This document concerns the rRNA small subunit methyltransferase F RNA-binding PUA-like domain-containing protein from Candidatus Woesearchaeota.

Target sequence: MQEIKFLTSREKKRLGQEIQEQWDAPLPEGQYLANNKNRYYLFTGDLADEDQRRKISSLGCYFAEQSPIGLRLSIEGAQTIGAHATKNVIDVDRSMRKAWFEGEDLSFGEGTAGQDALKDCSGFVILRYDGIVLGCGRVKEGSVQNYLSKTRRLVDPLDG
Starting binder, the first template: MEEVLKEFRKELEEDKARNGGEVDHEAYEFLQERFLRQVIDEYSPAELRELAFQMLIIVIELDN

Here is the predicted structure of the unmutated complex.
Amino acid sequence: MQEIKFLTSREKKRLGQEIQEQWDAPLPEGQYLANNKNRYYLFTGDLADEDQRRKISSLGCYFAEQSPIGLRLSIEGAQTIGAHATKNVIDVDRSMRKAWFEGEDLSFGEGTAGQDALKDCSGFVILRYDGIVLGCGRVKEGSVQNYLSKTRRLVDPLDG
Amino acid sequence: MEEVLKEFRKELEEDKARNGGEVDHEAYEFLQERFLRQVIDEYSPAELRELAFQMLIIVIELDN
Repeated sequence: MQEIKFLTSREKKRLGQEIQEQWDAPLPEGQYLANNKNRYYLFTGDLADEDQRRKISSLGCYFAEQSPIGLRLSIEGAQTIGAHATKNVIDVDRSMRKAWFEGEDLSFGEGTAGQDALKDCSGFVILRYDGIVLGCGRVKEGSVQNYLSKTRRLVDPLDG
Repeated sequence: MEEVLKEFRKELEEDKARNGGEVDHEAYEFLQERFLRQVIDEYSPAELRELAFQMLIIVIELDN
């Protein structure tokens, strides 16, 4: 039980302000917990809807890690925040989506819509394909660094 | 419920050991879904919520 605690109202407000600044999005509803490694976890208590019984939704998830340059969202955090985000969001094409799930950093070609969008982004960004949030990456010199875990890299939900 | 949590913890600890002693949060969420799916037809909604919360506590503890 060491160093596990629910965020206070003040801490939730600060987290929400940071999310608003980074993504222009509200703090997702739920209970937030933190550990001693600056990591936030979210417990929503939402049950799987009936249309998704075979794809039960996560009721608790790893949400984000605080870093000096901002919040690095988990894939679940990115999905939840990305539903409302209007800042630091980059749309990618199908080949970039494939590269992302294969573990590659994303490079954007000059003159593409993606590179233009990247110029307006900083810190951590949410990646989206055809309205579907893929995850969170870090903007670095014309590219987006990929932090996707090995478990996620082995499965591309659209390859089939 | 305690048996499900015991097996969940065991598998997550084994994954952590294979991952250089670090928690892989994607493995946590995969295991959470798998174990919740195993009891989805047996447990009430309140029991499923409690199970999921206890799984979250376990991953937080292991990540400390």

Everything said here about binding, structures and outcomes alike, was computed from structure predictions and not measured.

Variant 1: Pro45→Asp

Pro45→Asp, compared with the template, was predicted to enhance affinity for the target. Residue 45 sat in the binder's helix 3, where Pro45 rested against the target's Leu47. Asp45 kept that contact and added a salt bridge with the target's Arg53. The gain plausibly came from this pairing of opposite charges, which the uncharged proline could not offer. The mutation was carried forward into the template.

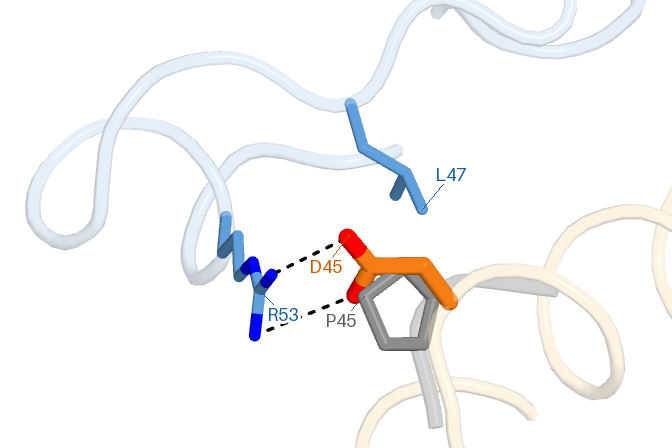
Pro45→Asp in close-up, with the old side chain in gray, the new one in orange, and the target's Leu47 and Arg53 in blue. The close-ups each come from a single predicted structure, whose polar contacts are dashed; the text follows the consensus of the predictions, so the two can differ.

Variant 2: Glu29→Asn

What Glu29→Asn produced, where the target was concerned, was weaker predicted binding. Glu29, in helix 2, touched the target's Cys61, hydrogen-bonded to the backbone of Tyr62, and lay near the like-charged Glu76. Asn29 kept the first two contacts and gained a hydrogen bond to Glu76, so the local picture looked improved. Elsewhere, however, the binder's Asp24 lost its salt bridge with the target's Arg152, exchanging it for a hydrogen bond to Ser149. That lost charge pair may account for the decline. The template was unchanged.

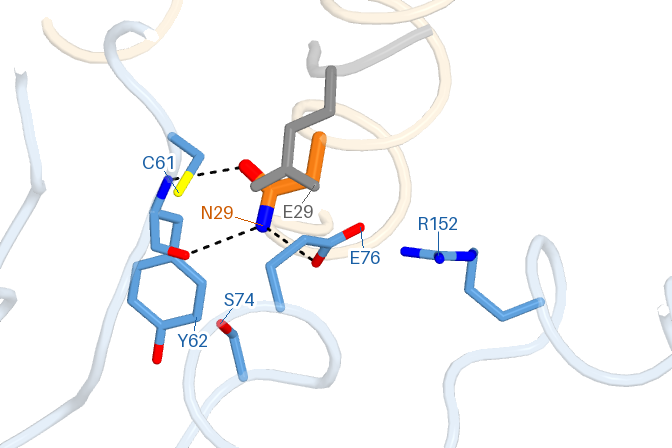
Glu29→Asn, shown with the target's Cys61, Tyr62, Ser74, Glu76 and Arg152.

Variant 3: Glu33→Pro with Asp63→Trp

In the variant carrying both Glu33→Pro and Asp63→Trp, the binder's hold on the target was predicted to be far weaker. Glu33, in helix 2, had touched the target's Ser57. Asp63, near the end of helix 3, had formed a salt bridge with Arg39, hydrogen bonds to Asn35 and Tyr41, and a backbone hydrogen bond to Lys37. The model could not place the double variant reliably, so no replacement contacts could be read. Proline is poorly suited to the middle of a helix, and tryptophan has no charge to offer Arg39; either change could have done the damage. The template stayed as it was.

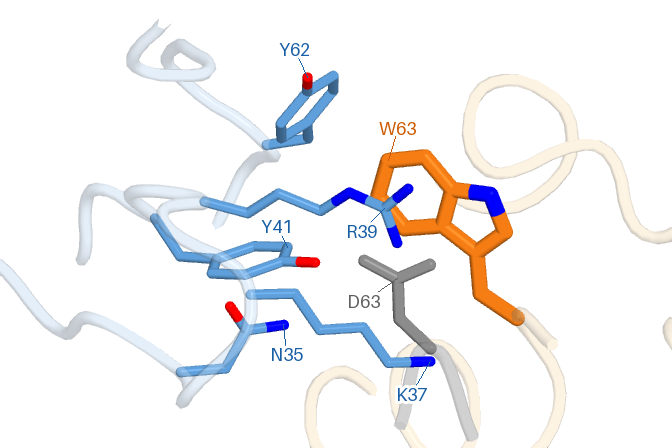
Asp63→Trp, shown with the target's Asn35, Lys37, Arg39, Tyr41 and Tyr62.

Variant 4: Ile40→Ala

Ile40→Ala, compared with the template, was predicted to roughly preserve affinity for the target. Ile40, in helix 2, lay against the target's Ile56. The smaller Ala40 gave up that contact, while its backbone hydrogen-bonded to Arg54. Nearby, the binder's Asp45 moved its salt bridge from Arg53 to Arg54, and Arg37 exchanged a hydrogen bond to the backbone of Arg54 for contact with Ile56. These substitutions probably offset the lost side-chain bulk. With no clear gain, the mutation was not adopted.

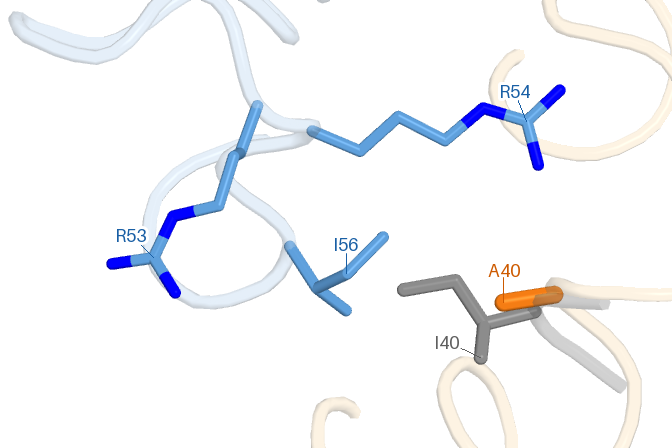
Ile40→Ala, shown with the target's Arg53, Arg54 and Ile56.

Variant 5: Val59→Ile

What Val59→Ile produced was weaker predicted binding to the target. Val59, in helix 3, touched the target's Tyr41; Ile59, only slightly larger and equally hydrophobic, made no lasting contact. The binder's Leu56 gained Gly60 and Cys61, but Tyr28 lost its contacts with those same two residues, including a hydrogen bond to the backbone of Gly60. The loss of Tyr28's contacts may have outweighed Leu56's gains. The template kept Val59.

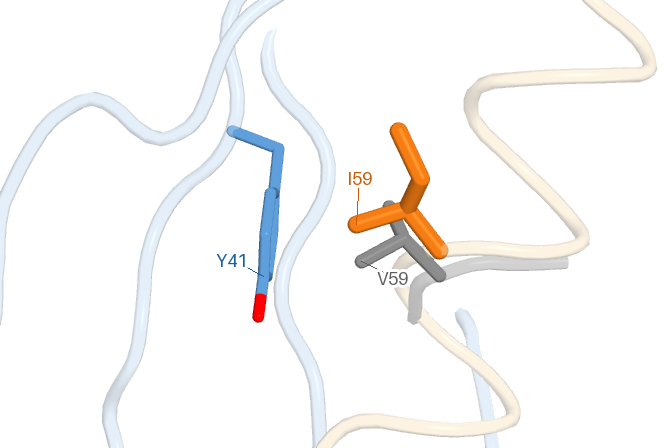
Val59→Ile, shown with the target's Tyr41.

Variant 6: Ile40→Gly with Asn64→Tyr

In the variant combining Ile40→Gly and Asn64→Tyr, the binder's hold on the target was predicted to be much weaker. Gly40, in helix 2, lost the contact with the target's Ile56 and only grazed Arg54. At the chain's end, Asn64 had brushed Asn35, Asn36 and Lys37; Tyr64 made equally slight contact with Gln2 and Lys37. Asp45 also lost its salt bridge with Arg53, although Asp63 gained one with Lys37. Since alanine at position 40 had been tolerated, losing the isoleucine side chain alone seems an insufficient explanation. Glycine's tendency to loosen a helix may have contributed, but the effect of Tyr64 was not separated from it. Neither mutation was kept.

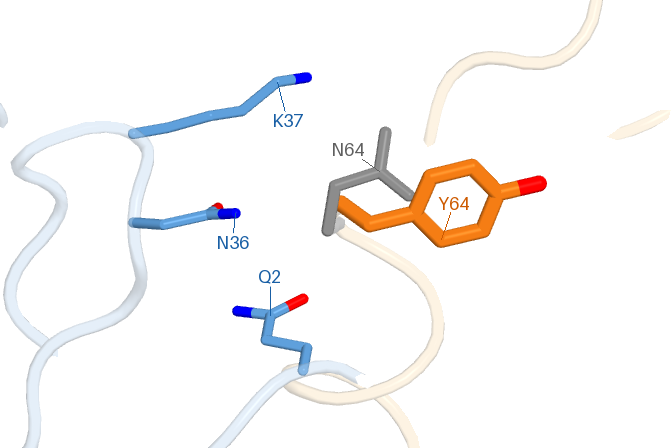
Asn64→Tyr, shown with the target's Gln2, Asn36 and Lys37.

Variant 7: Glu29→Arg with Phe53→Lys

Glu29→Arg together with Phe53→Lys, compared with the template, was predicted to reduce affinity for the target. Arg29, in helix 2, reached Glu76 but lost the hydrogen bond to the backbone of Tyr62 and the contact with Cys61. Phe53, in helix 3, had lain against the target's Phe6, Leu33 and Phe43; Lys53 kept only Phe43. A charged lysine is a poor match for that hydrophobic cluster, which may explain part of the loss, though the two mutations' shares cannot be divided here. The template was retained.

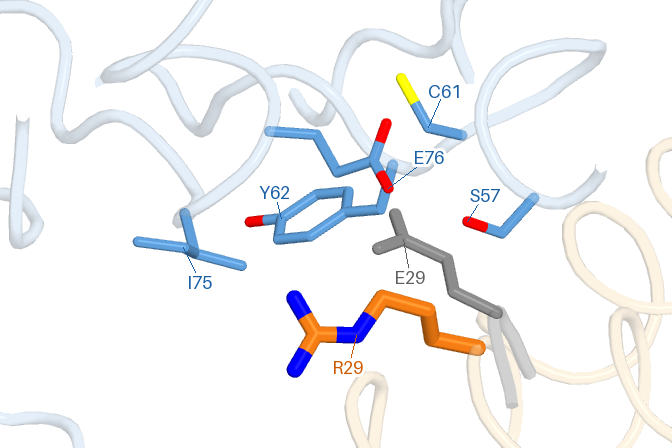
Glu29→Arg, shown with the target's Ser57, Cys61, Tyr62, Ile75 and Glu76.

Variant 8: Phe53→His with Leu56→Glu

What Phe53→His and Leu56→Glu produced together was far weaker predicted binding to the target. Both positions lay in helix 3. Phe53 had met the target's Phe6, Leu33 and Phe43, and Leu56 had met Tyr41 and Phe43. The variant had no dependable modelled position on the target, so its new contacts are unknown. Replacing two hydrophobic side chains with more polar ones, one of them charged, probably suited this greasy surface badly, but the mutations were not tested apart. The template was not altered.

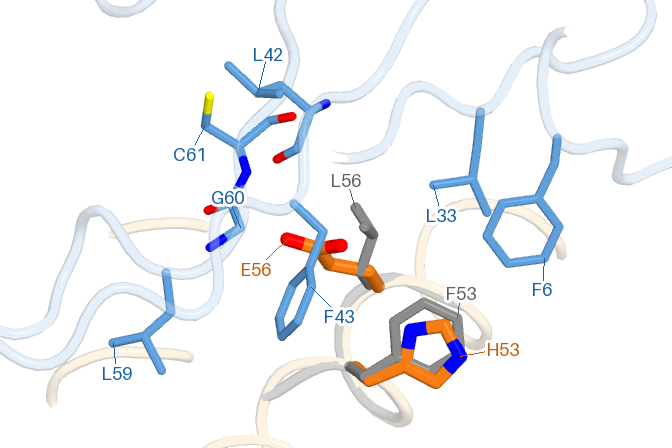
Phe53→His and Leu56→Glu, with the variant laid onto the earlier design's pose beside the target's Phe6, Leu33, Leu42, Phe43, Leu59, Gly60 and Cys61.

Variant 9: Ala46→Glu with Val59→Met

In the variant with Ala46→Glu and Val59→Met, the binder's hold on the target was predicted to be stronger. Both residues belonged to helix 3. Neither Ala46 nor Glu46 had a lasting target contact. Val59 had touched Tyr41, whereas Met59 touched both Tyr41 and Tyr62. Leu56 also gained Gly60 and Cys61, while His25 lost its hydrogen bond to Tyr41. Methionine's longer hydrophobic side chain may have helped by reaching the second tyrosine, but a contribution from Glu46 cannot be excluded. Both mutations entered the template.

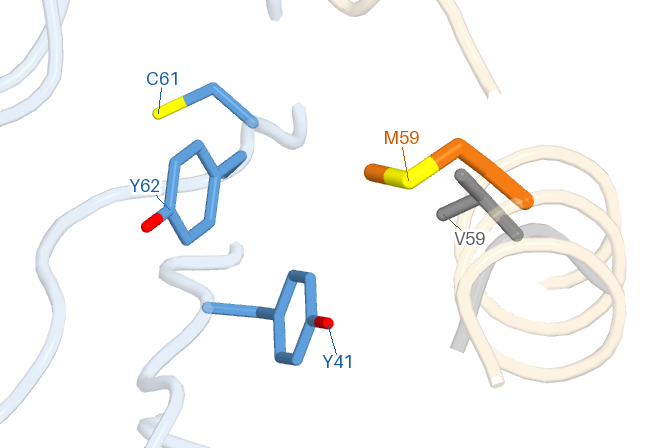
Val59→Met, shown with the target's Tyr41, Cys61 and Tyr62.

Variant 10: Ser44→Gln

Ser44→Gln, compared with the template, was predicted to enhance affinity for the target. Residue 44 sat in the loop just before helix 3. Neither serine nor glutamine held a lasting contact with the target, and no other contact changed. The modelled interface therefore leaves the improvement unexplained. Gln44 joined the template.

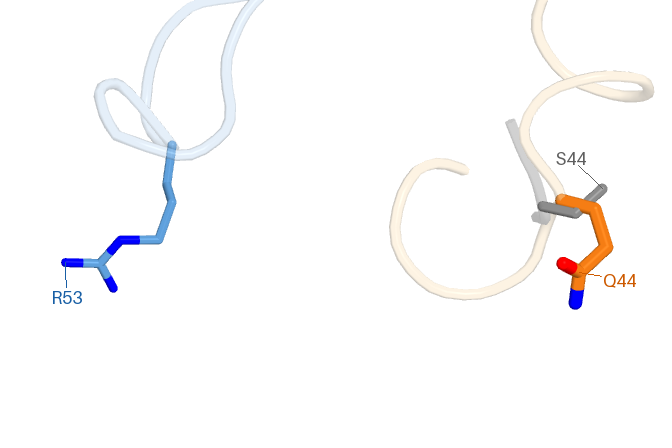
Ser44→Gln, shown with the target's Arg53.

Variant 11: Ile60→Val with Asn64→Arg

What Ile60→Val and Asn64→Arg produced together was weaker predicted binding to the target. Ile60, in helix 3, filled a space beside the target's Ile4, Leu33 and Tyr41; the shorter Val60 lost Leu33, as did neighboring Phe53. At the chain's end, Asn64 gave up a hydrogen bond to Asn35, while Arg64 touched Gln2 and its backbone hydrogen-bonded to Lys37. Reduced hydrophobic contact around Leu33 may have been the cost, though Arg64 could also have contributed. The template kept Ile60 and Asn64.

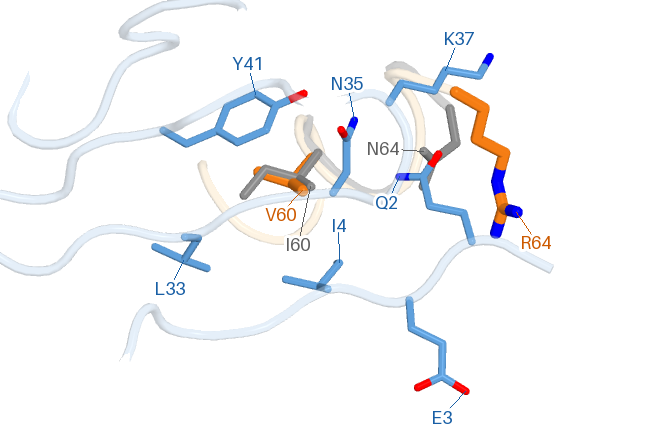
Ile60→Val and Asn64→Arg, shown with the target's Gln2, Glu3, Ile4, Leu33, Asn35, Lys37 and Tyr41.

Variant 12: His25→Phe

In the His25→Phe variant, the binder's hold on the target was predicted to be far weaker. His25, in helix 2, rested on the target's Tyr62. Phe25 kept that contact and added Arg39, so the local contacts did not foretell the result. Farther away, the binder's Asp15 and Asp24 both lost salt bridges with Arg152, and Glu26 lost Ile75. The missing charge pairs are consistent with the large drop, although why phenylalanine should disturb them is unclear. His25 remained in the template.

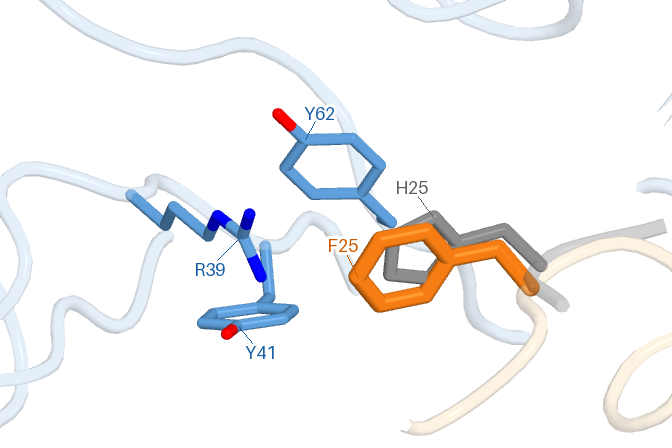
His25→Phe, shown with the target's Arg39, Tyr41 and Tyr62.

Variant 13: Ala27→Val

Ala27→Val, compared with the template, was predicted to leave affinity for the target about the same. Ala27, in helix 2, made no lasting target contact, and Val27 only skimmed Arg152. Ile40 gained a backbone hydrogen bond to Arg53. The added bulk probably met too little of the target to matter. The mutation was not carried forward.

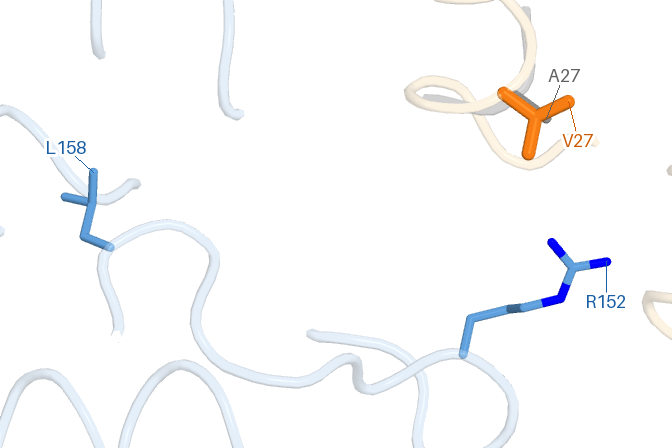
Ala27→Val, shown with the target's Arg152 and Leu158.

Variant 14: Ile60→Thr

What Ile60→Thr produced was much weaker predicted binding to the target. Thr60, in helix 3, still met Ile4 and Tyr41 but exchanged Leu33 for Asn35. Asp15 and Asp24 also lost their salt bridges with Arg152. Threonine is smaller and more polar than isoleucine, which probably made it a poorer partner for this hydrophobic patch. The template kept Ile60.

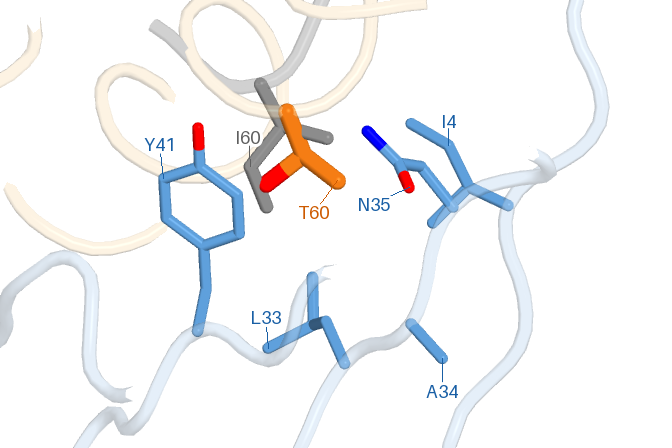
Ile60→Thr, shown with the target's Ile4, Leu33, Ala34, Asn35 and Tyr41.

Variant 15: Glu29→Arg

In the Glu29→Arg variant, now tested alone, the binder's hold on the target was predicted to be weaker. In the current template, Glu29 hydrogen-bonded to Ser58 and lay against Glu76 despite their like charges. Arg29 formed a salt bridge with Glu76 but lost Ser58. Nearby, Gln32 lost a hydrogen bond to the backbone of Leu59, Tyr28 lost Gly60, and Glu26 lost Ile75. The new charge pair apparently did not repay these losses. Glu29 stayed.

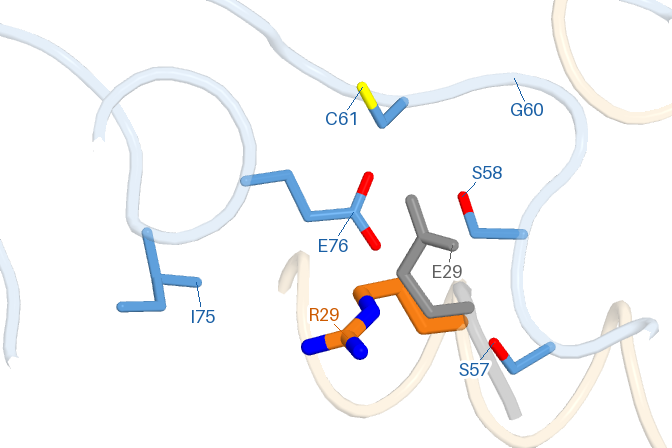
Glu29→Arg, shown with the target's Ser57, Ser58, Gly60, Cys61, Ile75 and Glu76.

Variant 16: Phe30→Tyr

Phe30→Tyr, compared with the template, was predicted to preserve affinity for the target, with little change either way. Phe30, in helix 2, had no lasting target contact. Tyr30 touched Leu158 and Asp159 near the target's end, but these additions brought no clear predicted benefit. The template was left unchanged.

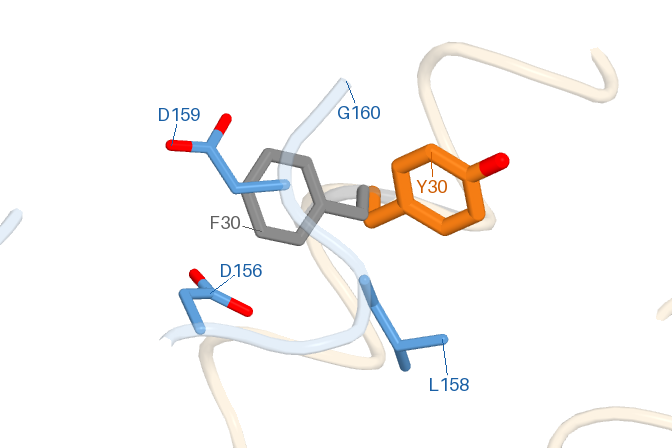
Phe30→Tyr, shown with the target's Asp156, Leu158, Asp159 and Gly160.

Final design and lessons

The best design was the template left by variant 10, combining Ser44→Gln, Pro45→Asp, Ala46→Glu and Val59→Met. It was predicted to bind far better than the starting design.

Final binder: MEEVLKEFRKELEEDKARNGGEVDHEAYEFLQERFLRQVIDEYQDEELRELAFQMLIIMIELDN

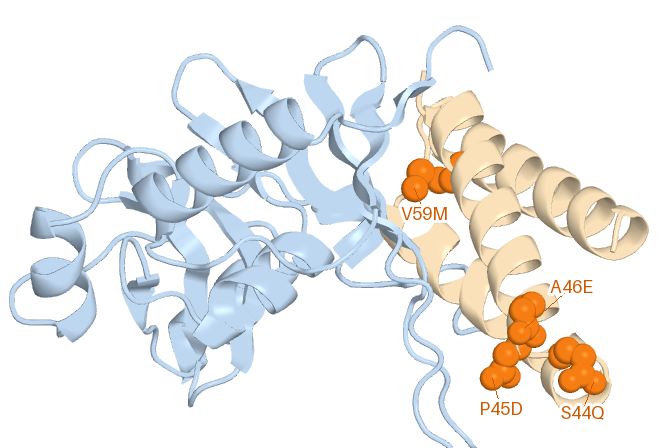
The whole final complex, with the target in pale blue, the binder in pale orange, and the side chains that differ from the start as orange spheres.

The predictions favor a hydrophobic face on helix 3 against the target's Ile4, Phe6, Leu33, Tyr41, Phe43 and Tyr62. Position 60 wants isoleucine: threonine fared much worse, and valine did worse alongside Asn64→Arg. Phenylalanine at 53 and leucine at 56 fit the same surface, though their polar replacements were tested only in combinations. At 59, methionine is favored, with the caveat that it arrived with Glu46; isoleucine was worse than valine.

Around this face, acidic side chains suit the target's arginines. Asp45 facing Arg53 has the clearest support. Asp63 with Arg39, and Asp15 and Asp24 with Arg152, fit the same pattern, but none was isolated by a mutation of its own.

In helix 2, the predictions favor keeping His25 over phenylalanine, and Glu29 over asparagine or arginine, even with Glu76 nearby. Positions 27 and 30 tolerated the changes tried, as did position 40 with alanine; glycine there appeared only in a poor combination. Gln44 is favored for reasons the contacts do not reveal.

What to avoid is polar or shortened side chains in the hydrophobic face, and local gains that cost contacts elsewhere, especially the salt bridges to Arg152.